User: The target is the 3-hydroxyacyl-[acyl-carrier-protein] dehydratase FabZ from Streptomycetaceae.

Target sequence: MNPEFRITSVIPHRHPALLVDRLGEVEPGKHLTAYKAVSVAEPAYRGLAQGAAQEYAYPASMMLESWAQAALLLACWERPNPDVRTGQVTLGAGVRDARVLGSVYPGSVLVHEVTLVRDLGDTVVTRGSSSVDGRRVLEVEQLTFALRPAAELESLAEAAVLASP

Starting nanobody, numbered sequentially: QVQLQESGGGLVQPGGSLRLSCAASGTIFSRSVMGWYRQAPGKERELVASISFFGFIEYAESVEGRFTISRDNVKNTLYLQMNSLKPEDTAMYYCRDFTYGSWGQGTQVTVSS

Predicted structure:
């Protein structure tokens, strides 16, 4: 691990909402690999009743959120937004053709692969996948970020929503 | 710290509809992944639906096409529209914030003729 933890220098997500643990290879403007260790200790598992193992499948929506944070890391690599009050903030994103191909359980490591498809300045389009042990569990055909200067958002509520700890 | 309060449960006849609401307070309802669980007597708690910040929605196979999850970030409210209700939908329904790990206390839905 680099002495400086770079993830929190690029995106504003913080515990318990930060869902990327470390970076692999980063090719700015092209591709990024990131890792998320799935732990039974995560808030997503809090308060589950005694039950069958399927209750411990990592929720698909959390898996997508983790992948989306990796995608945002690539999108913001050269224009960091570690503090939502300044710089660029992420507004409304669309996802197309996200497919869940398998279940993920505690003890697994998600490997996120993200490719930048288009960068139009205020709009960034990404795609990619997530895998566990080489087996694909998530495919994302398109996730689009809209990036706007924080100064254009006179509503503190919108900025606070995006920055929620 | 996040408090979740469900409402909208009740008794309804088969084929009827209900709309569940979940009000969030105590912190910002922002970028959380949210969802609904249910638990019938003697059964395991099961995921009914979830919604990510980016609009990815997951439904249990047993409710797909009949239930619709949605969220209103201005009102900090999560919804579950339940149509074409069946007796097997009878359960305690719980609101869930997956990101912060919070549960609501539940609202009872009973479908009986």
């Amino acid at each position: 691990m680099n002495p400086e933890f770079r993830i929190t220098s690029v995106i504003p997500h913080r515990h318990p909402a930060l869902l990327v643990d470390r970076l692999g290879e980063v090719e700015p403007g092209k591709h990024l690999t990131a890792y998320k260790a799935v732990s039974v200790a995560e808030p997503a598992y809090r308060g589950l009743a005694q039950g069958a193992a399927q209750e411990y499948a990592y929720p698909a929506s959390m898996m997508l959120e983790s992948w989306a944070q990796a995608a945002l890391l690539l999108a913001c690599w050269e224009r960091p937004n570690p503090d939502v009050r300044t710089g660029q903030v992420t507004l409304g994103a669309g996802v197309r053709d996200a497919r869940v191909l398998g279940s993920v359980y505690p003890g697994s490591v998600l490997v996120h692969e993200v490719t930048l498809v288009r960068d139009l300045g205020d709009t960034v389009v990404t795609r990619g996948s997530s895998s566990v042990d080489g087996r694909r569990v998530l495919e994302v055909e398109q996730l689009t970020f809209a990036l706007r200067p924080a100064a254009e958002l006179e509503s503190l509520a919108e900025a606070a929503v995006l920055a929620s700890p | 710290q996040v408090q979740l309060q469900e409402s909208g449960g009740g008794l309804v006849q088969p084929g009827g509809s209900l709309r569940l609401s979940c009000a969030a307070s105590g912190t910002i309802f922002s970028r959380s992944v949210m969802g609904w669980y249910r638990q019938a007597p003697g059964k395991e708690r099961e995921l009914v639906a979830s919604i990510s910040f980016f609009g990815f929605i997951e439904y249990a196979e047993s409710v797909e096409g009949r239930f619709t999850i949605s969220r209103d970030n201005v009102k900090n409210t999560l919804y579950l529209q339940m149509n074409s209700l069946k007796p097997e939908d009878t359960a305690m329904y719980y609101c869930r914030d997956f990101t912060y790990g919070s549960w609501g206390q539940g609202t009872q839905v009973t479908v009986s003729s």

Reply: All structures and binding outcomes here are computed predictions, not measurements.

User: Would alanine in place of the binder's Val33 help or hurt the interaction?

Reply: It is predicted to hurt. Val33, in CDR1, rests against target Ser61, Met62 and Glu65, whereas alanine reaches only Ser61. The shorter side chain probably leaves a gap along this helix. The starting design remains the incumbent.

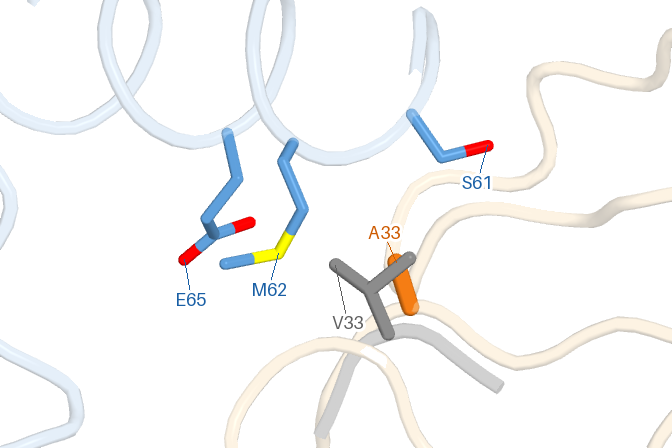
Alanine in place of Val33, with the old side chain gray, the new one orange, and target Ser61, Met62 and Glu65 blue. In every panel, a dashed line is a polar contact in that particular model; only those that persist from model to model count as bonds in the text.

User: Does arginine in place of Val33, with phenylalanine in place of Thr99, strengthen binding?

Reply: No, predicted binding gets far weaker. Val33 lies on the target helix and CDR3's Thr99 on target Ala17, but the variant cannot be placed reliably. Either larger side chain might crowd the interface.

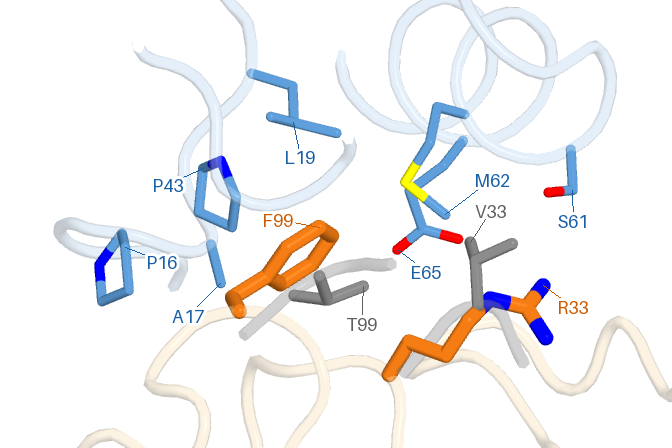
Arginine in place of Val33 and phenylalanine in place of Thr99, with target Ala17, Ser61, Met62 and Glu65.

User: Suppose the binder has valine in place of Ile28, lysine in place of Arg31 and arginine in place of Ser52. What happens?

Reply: Binding is expected to weaken sharply, and no dependable bound arrangement emerges. All three original residues only graze the target. Arginine may be too bulky beside target Ser61 and Leu64, though its effect is not isolated.

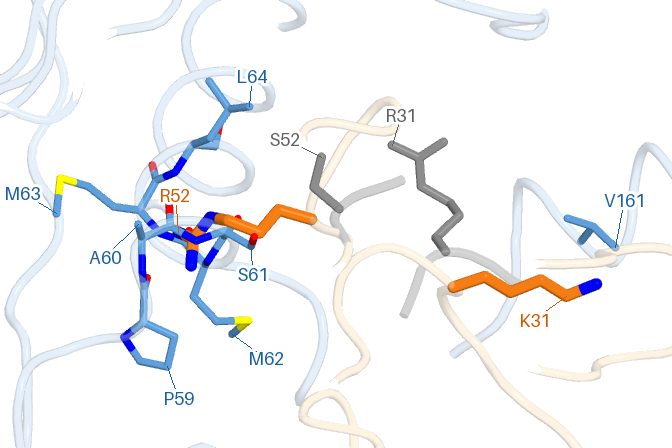
Lysine in place of Arg31 and arginine in place of Ser52, overlaid on the incumbent's pose near target Ser61, Leu64 and Val161.

User: Predict the consequence of aspartate in place of Ile28, serine in place of Arg31 and tyrosine in place of Phe98.

Reply: Stronger engagement is predicted, making this the incumbent. In CDR1, Asp28 has no lasting contact and Ser31 only brushes target Ala17. In CDR3, Tyr98 keeps phenylalanine's backbone hydrogen bond with target Ala44 and its packing against Pro59 and Met62. Binder Thr99 gains target Pro16, but other contacts disappear, so the improvement has no clear explanation.

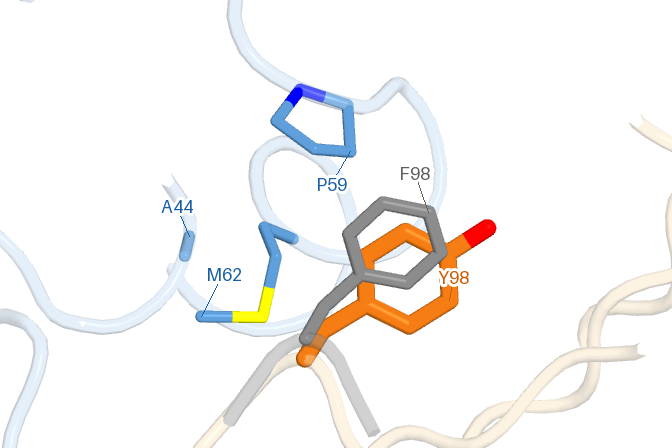
Tyrosine in place of Phe98, with target Ala44, Pro59 and Met62.

User: Is binding increased, decreased or unchanged with valine in place of Phe54 and phenylalanine in place of Arg96?

Reply: Increased, by prediction, and both mutations carry forward. In CDR2, position 54 keeps target Ala68 and trades Glu65 and Phe145 for Ala93 and Leu143. In CDR3, Phe96 leans on target Ala44, whose backbone arginine hydrogen-bonds. Binder Phe53 also gains a backbone hydrogen bond to target Glu65. Either mutation could be responsible.

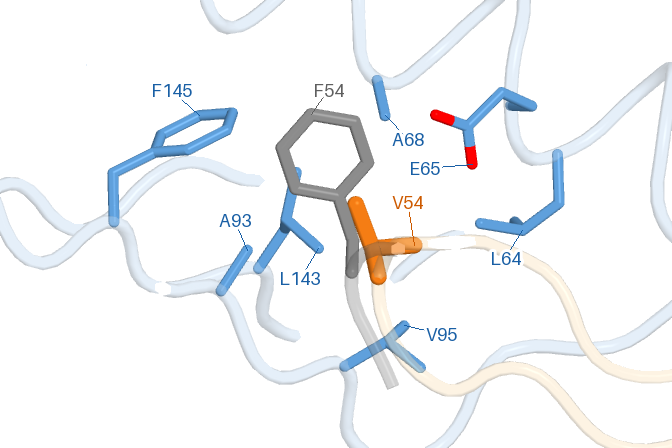
Valine in place of Phe54, with target Glu65, Ala68, Ala93, Leu143 and Phe145.

User: Would serine in place of Phe53 help or hurt?

Reply: It helps predicted binding and joins the incumbent. Ser53 keeps the backbone hydrogen bond to target Glu65 and adds one through its side chain. A small hydroxyl plausibly suits that carboxylate better than a nonpolar ring.

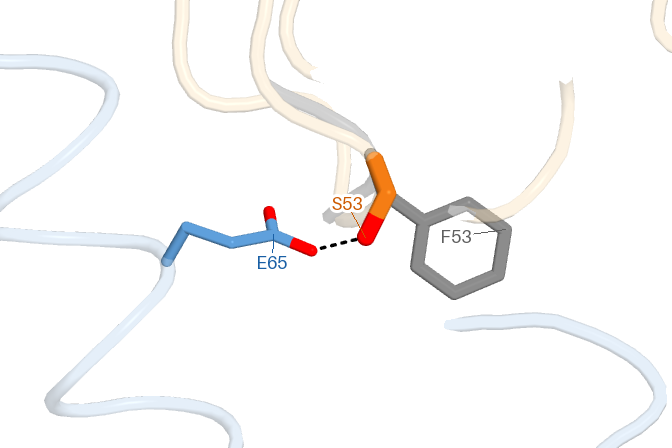
Serine in place of Phe53, with target Glu65.

User: Does asparagine in place of Phe96 strengthen binding?

Reply: No, modelled binding stays about the same, so Phe96 remains. Its ring touches target Ala44 and Arg46, while asparagine finds no consistent partner. Either that packing matters little, or binder Trp103's new contact with target Gly47 compensates.

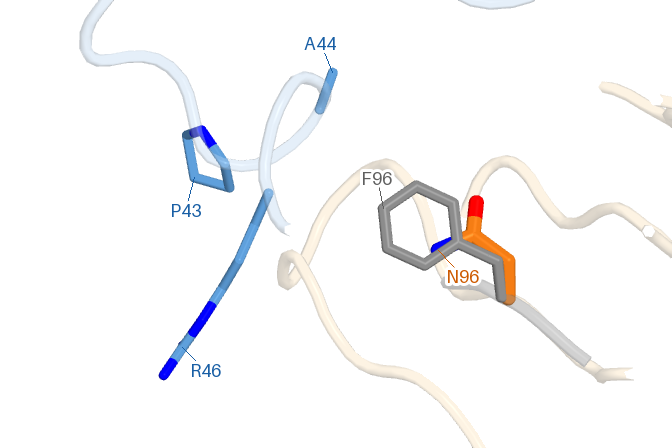
Asparagine in place of Phe96, with target Pro43, Ala44 and Arg46.

User: Suppose histidine is introduced in place of Tyr100. What happens?

Reply: Little change is predicted, and Tyr100 stays. Either CDR3 ring sits against target Pro16, suggesting that tyrosine's hydroxyl is dispensable.

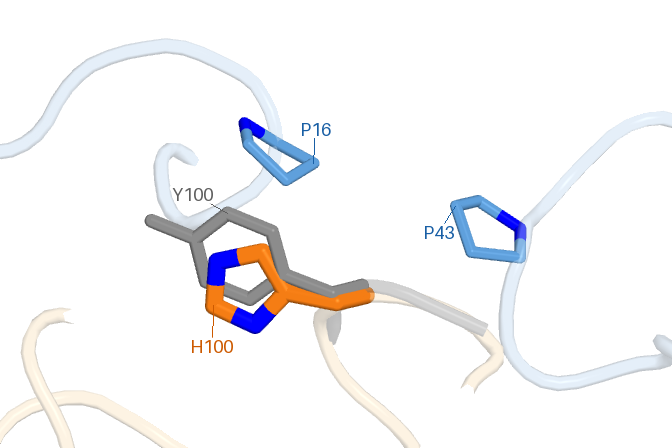
Histidine in place of Tyr100, with target Pro16 and Pro43.

User: Predict the consequence of phenylalanine in place of Val54.

Reply: Essentially no change in engagement is expected, so Val54 stays. The restored ring keeps target Ala68 and Ala93, loses Leu143, and adds Glu65, Gln69 and Phe145. Both hydrophobic sizes seem acceptable, hinting that the earlier paired gain owes more to replacing binder Arg96.

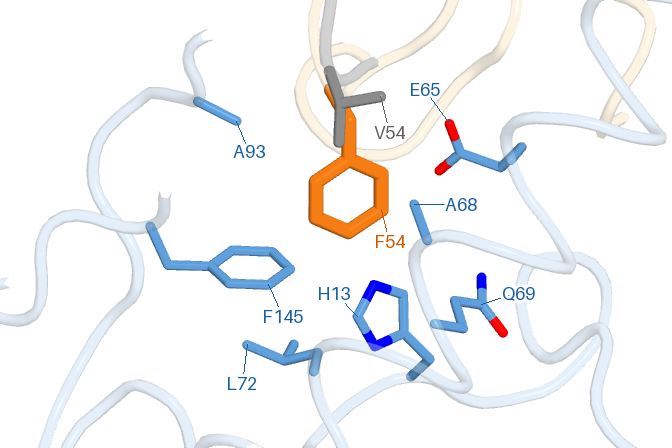
Phenylalanine in place of Val54, with target Glu65, Ala68, Gln69, Ala93 and Phe145.

User: Classify the effect of leucine in place of both Val54 and Phe56, with arginine in place of Phe96.

Reply: Predicted binding is decreased. The binder shifts, taking Leu54 to target Thr90 and Phe145 and a backbone hydrogen bond with Ala93. Leu56 keeps target Leu64 but exchanges Ala60, Ser61 and Ala98 for Val95 and Leu143. Arg96 again bonds to target Ala44's backbone. Losing the ring at 56 may be costly, but the causes cannot be separated.

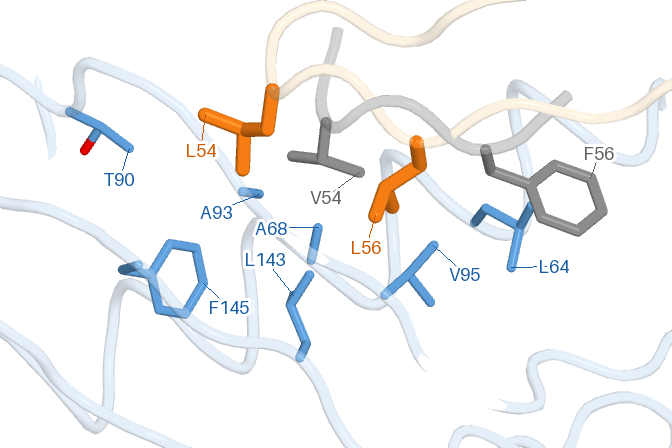
Leucine in place of Val54 and Phe56, with target Leu64, Thr90, Ala93, Val95 and Leu143.

User: Would methionine in place of Ser53, valine in place of Gly55 and tyrosine in place of Phe56 help or hurt?

Reply: They hurt, in the prediction. Met53 touches target Glu65 without serine's hydrogen bonds, a plausible cause. Val55, like glycine, only skims target Val95. Tyr56 retains phenylalanine's contacts and adds target Val95, though its hydroxyl may suit this largely nonpolar patch poorly.

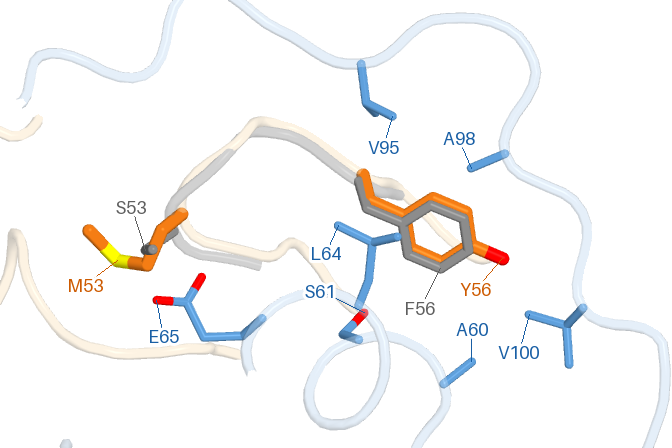
Methionine in place of Ser53 and tyrosine in place of Phe56, with target Ala60, Leu64, Glu65, Val95 and Ala98.

User: Does tryptophan in place of Phe96 strengthen binding?

Reply: No, computed binding is about level, and the incumbent stands. The larger ring keeps target Ala44 but loses Arg46, whose backbone also loses its hydrogen bond from binder Trp103. Extra bulk apparently buys nothing.

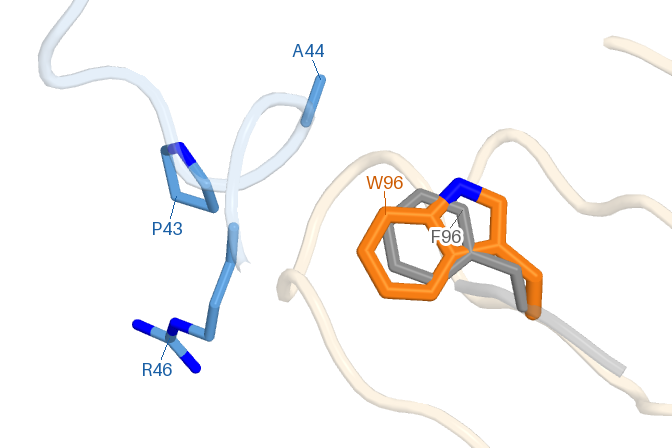
Tryptophan in place of Phe96, with target Pro43, Ala44 and Arg46.

User: Suppose lysine goes in place of Gly55. What happens?

Reply: Predicted binding hardly moves, so Gly55 stays. Glycine lightly touches target Val95, and lysine only grazes that residue and Ala93, neither of which offers its charge a partner.

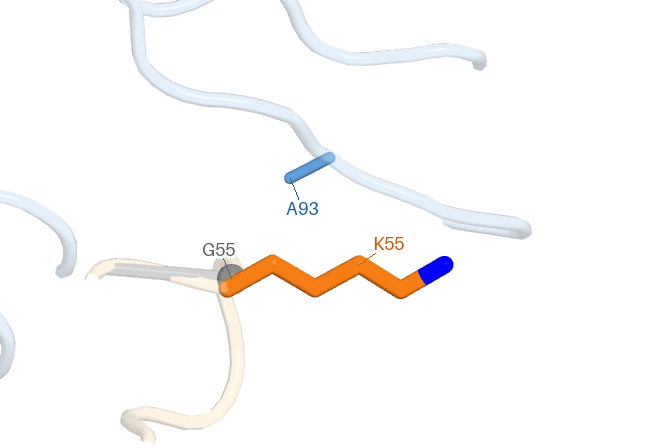
Lysine in place of Gly55, with target Ala93.

User: Predict the consequence of glycine in place of Ser50, glutamate in place of Ser52 and phenylalanine in place of Tyr98.

Reply: Weaker engagement is expected. Gly50 loses serine's hydrogen bond to target Ser61, although binder Glu52 and Glu58 now bond there. Glu52 also presses against target Leu64 and Glu65, where like charges may repel. Phe98 keeps tyrosine's contacts. No single mutation can be blamed.

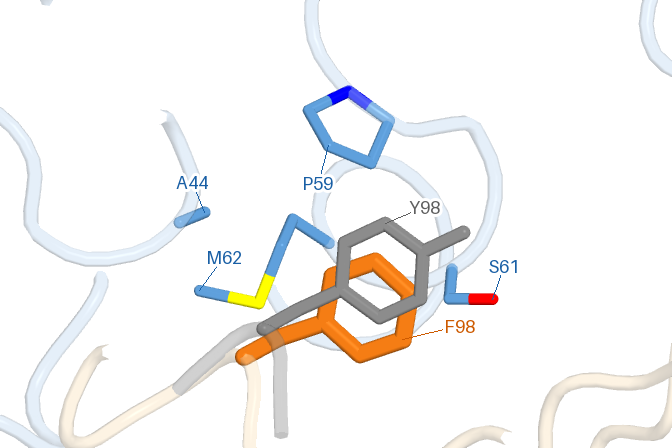
Phenylalanine in place of Tyr98, with target Ala44, Pro59, Ser61 and Met62.

User: Classify the effect of glutamate in place of Gly101.

Reply: Predicted binding is greatly decreased. This CDR3 glycine scarcely meets target Pro43 and Arg46, whereas glutamate contacts both and forms a salt bridge with Arg46. However, target Ala44 loses its packing with binder Phe96 and its backbone hydrogen bond with binder Tyr98. The added side chain probably unseats the loop, outweighing the charge pairing.

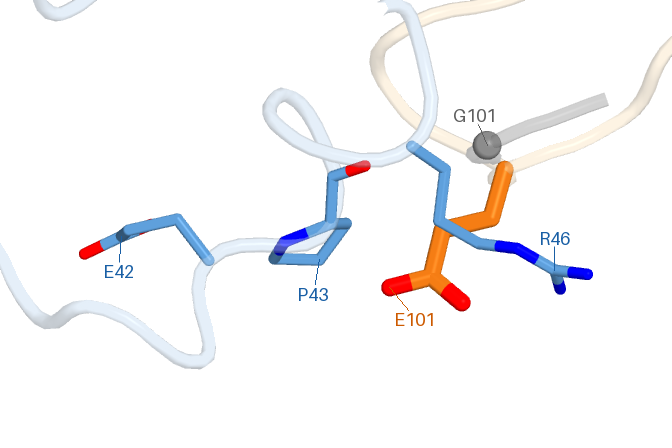
Glutamate in place of Gly101, with target Glu42, Pro43 and Arg46.

User: Would methionine in place of Phe56, tyrosine in place of Phe96 and serine in place of Thr99 help or hurt?

Reply: They are predicted to hurt badly. Met56 retains only target Leu64, and Ser99 keeps target Ala17 but loses Pro16. Tyr96 bonds to target Ala44's backbone and moves against Gly47 and Leu48, while binder Trp103 loses its bond to target Arg46. Since position 96 tolerates other substitutions, thinner packing at 56 and 99 is a reasonable suspect.

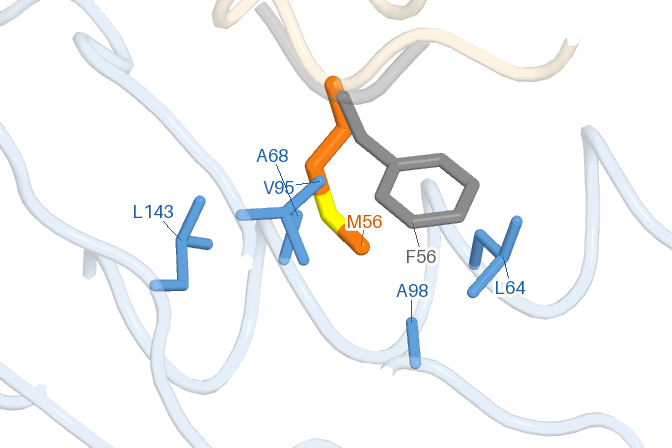
Methionine in place of Phe56, with the incumbent overlaid on the new pose near target Leu64, Val95 and Ala98.

User: Which design is best overall, and what does this target want?

Reply: The incumbent carrying Asp28, Ser31, Ser53, Val54, Phe96 and Tyr98 is predicted to bind far better than the start, with a confidently modelled interface.

Its sequence: QVQLQESGGGLVQPGGSLRLSCAASGTDFSSSVMGWYRQAPGKERELVASISSVGFIEYAESVEGRFTISRDNVKNTLYLQMNSLKPEDTAMYYCFDYTYGSWGQGTQVTVSS

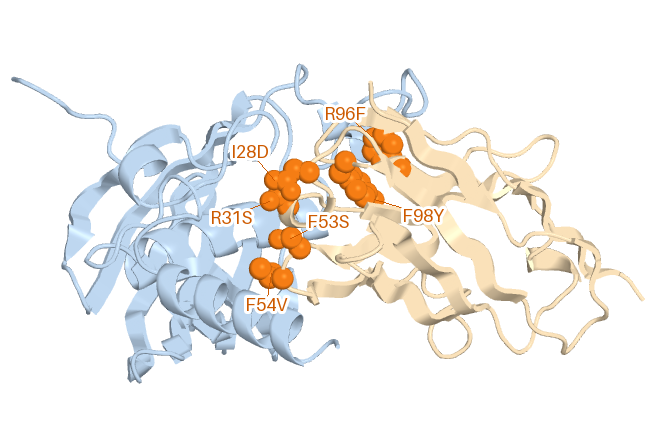
The final complex, with the target pale blue, the binder pale orange and side chains that differ from the start as orange spheres.

Along the target helix from Ala60 to Ala68, the predictions favor a binder with valine at 33, a small hydrogen-bond donor at 53 for target Glu65, and a hydrophobic residue, valine or phenylalanine, at 54. Binder Phe56, Ser50 and a small residue at 52 also look worth keeping, though that evidence comes from combined mutations.

Against the target's loops, they favor a closely seated CDR3, with binder Tyr98 bonded backbone to backbone with target Ala44, Thr99 against target Pro16 and Ala17, and glycine at 101. Binder positions 55, 96 and 100 allow some variety.

They argue against alanine at 33 and glutamate at 101, despite its salt bridge, and more tentatively against long charged side chains at 33 or 52 and arginine at 96.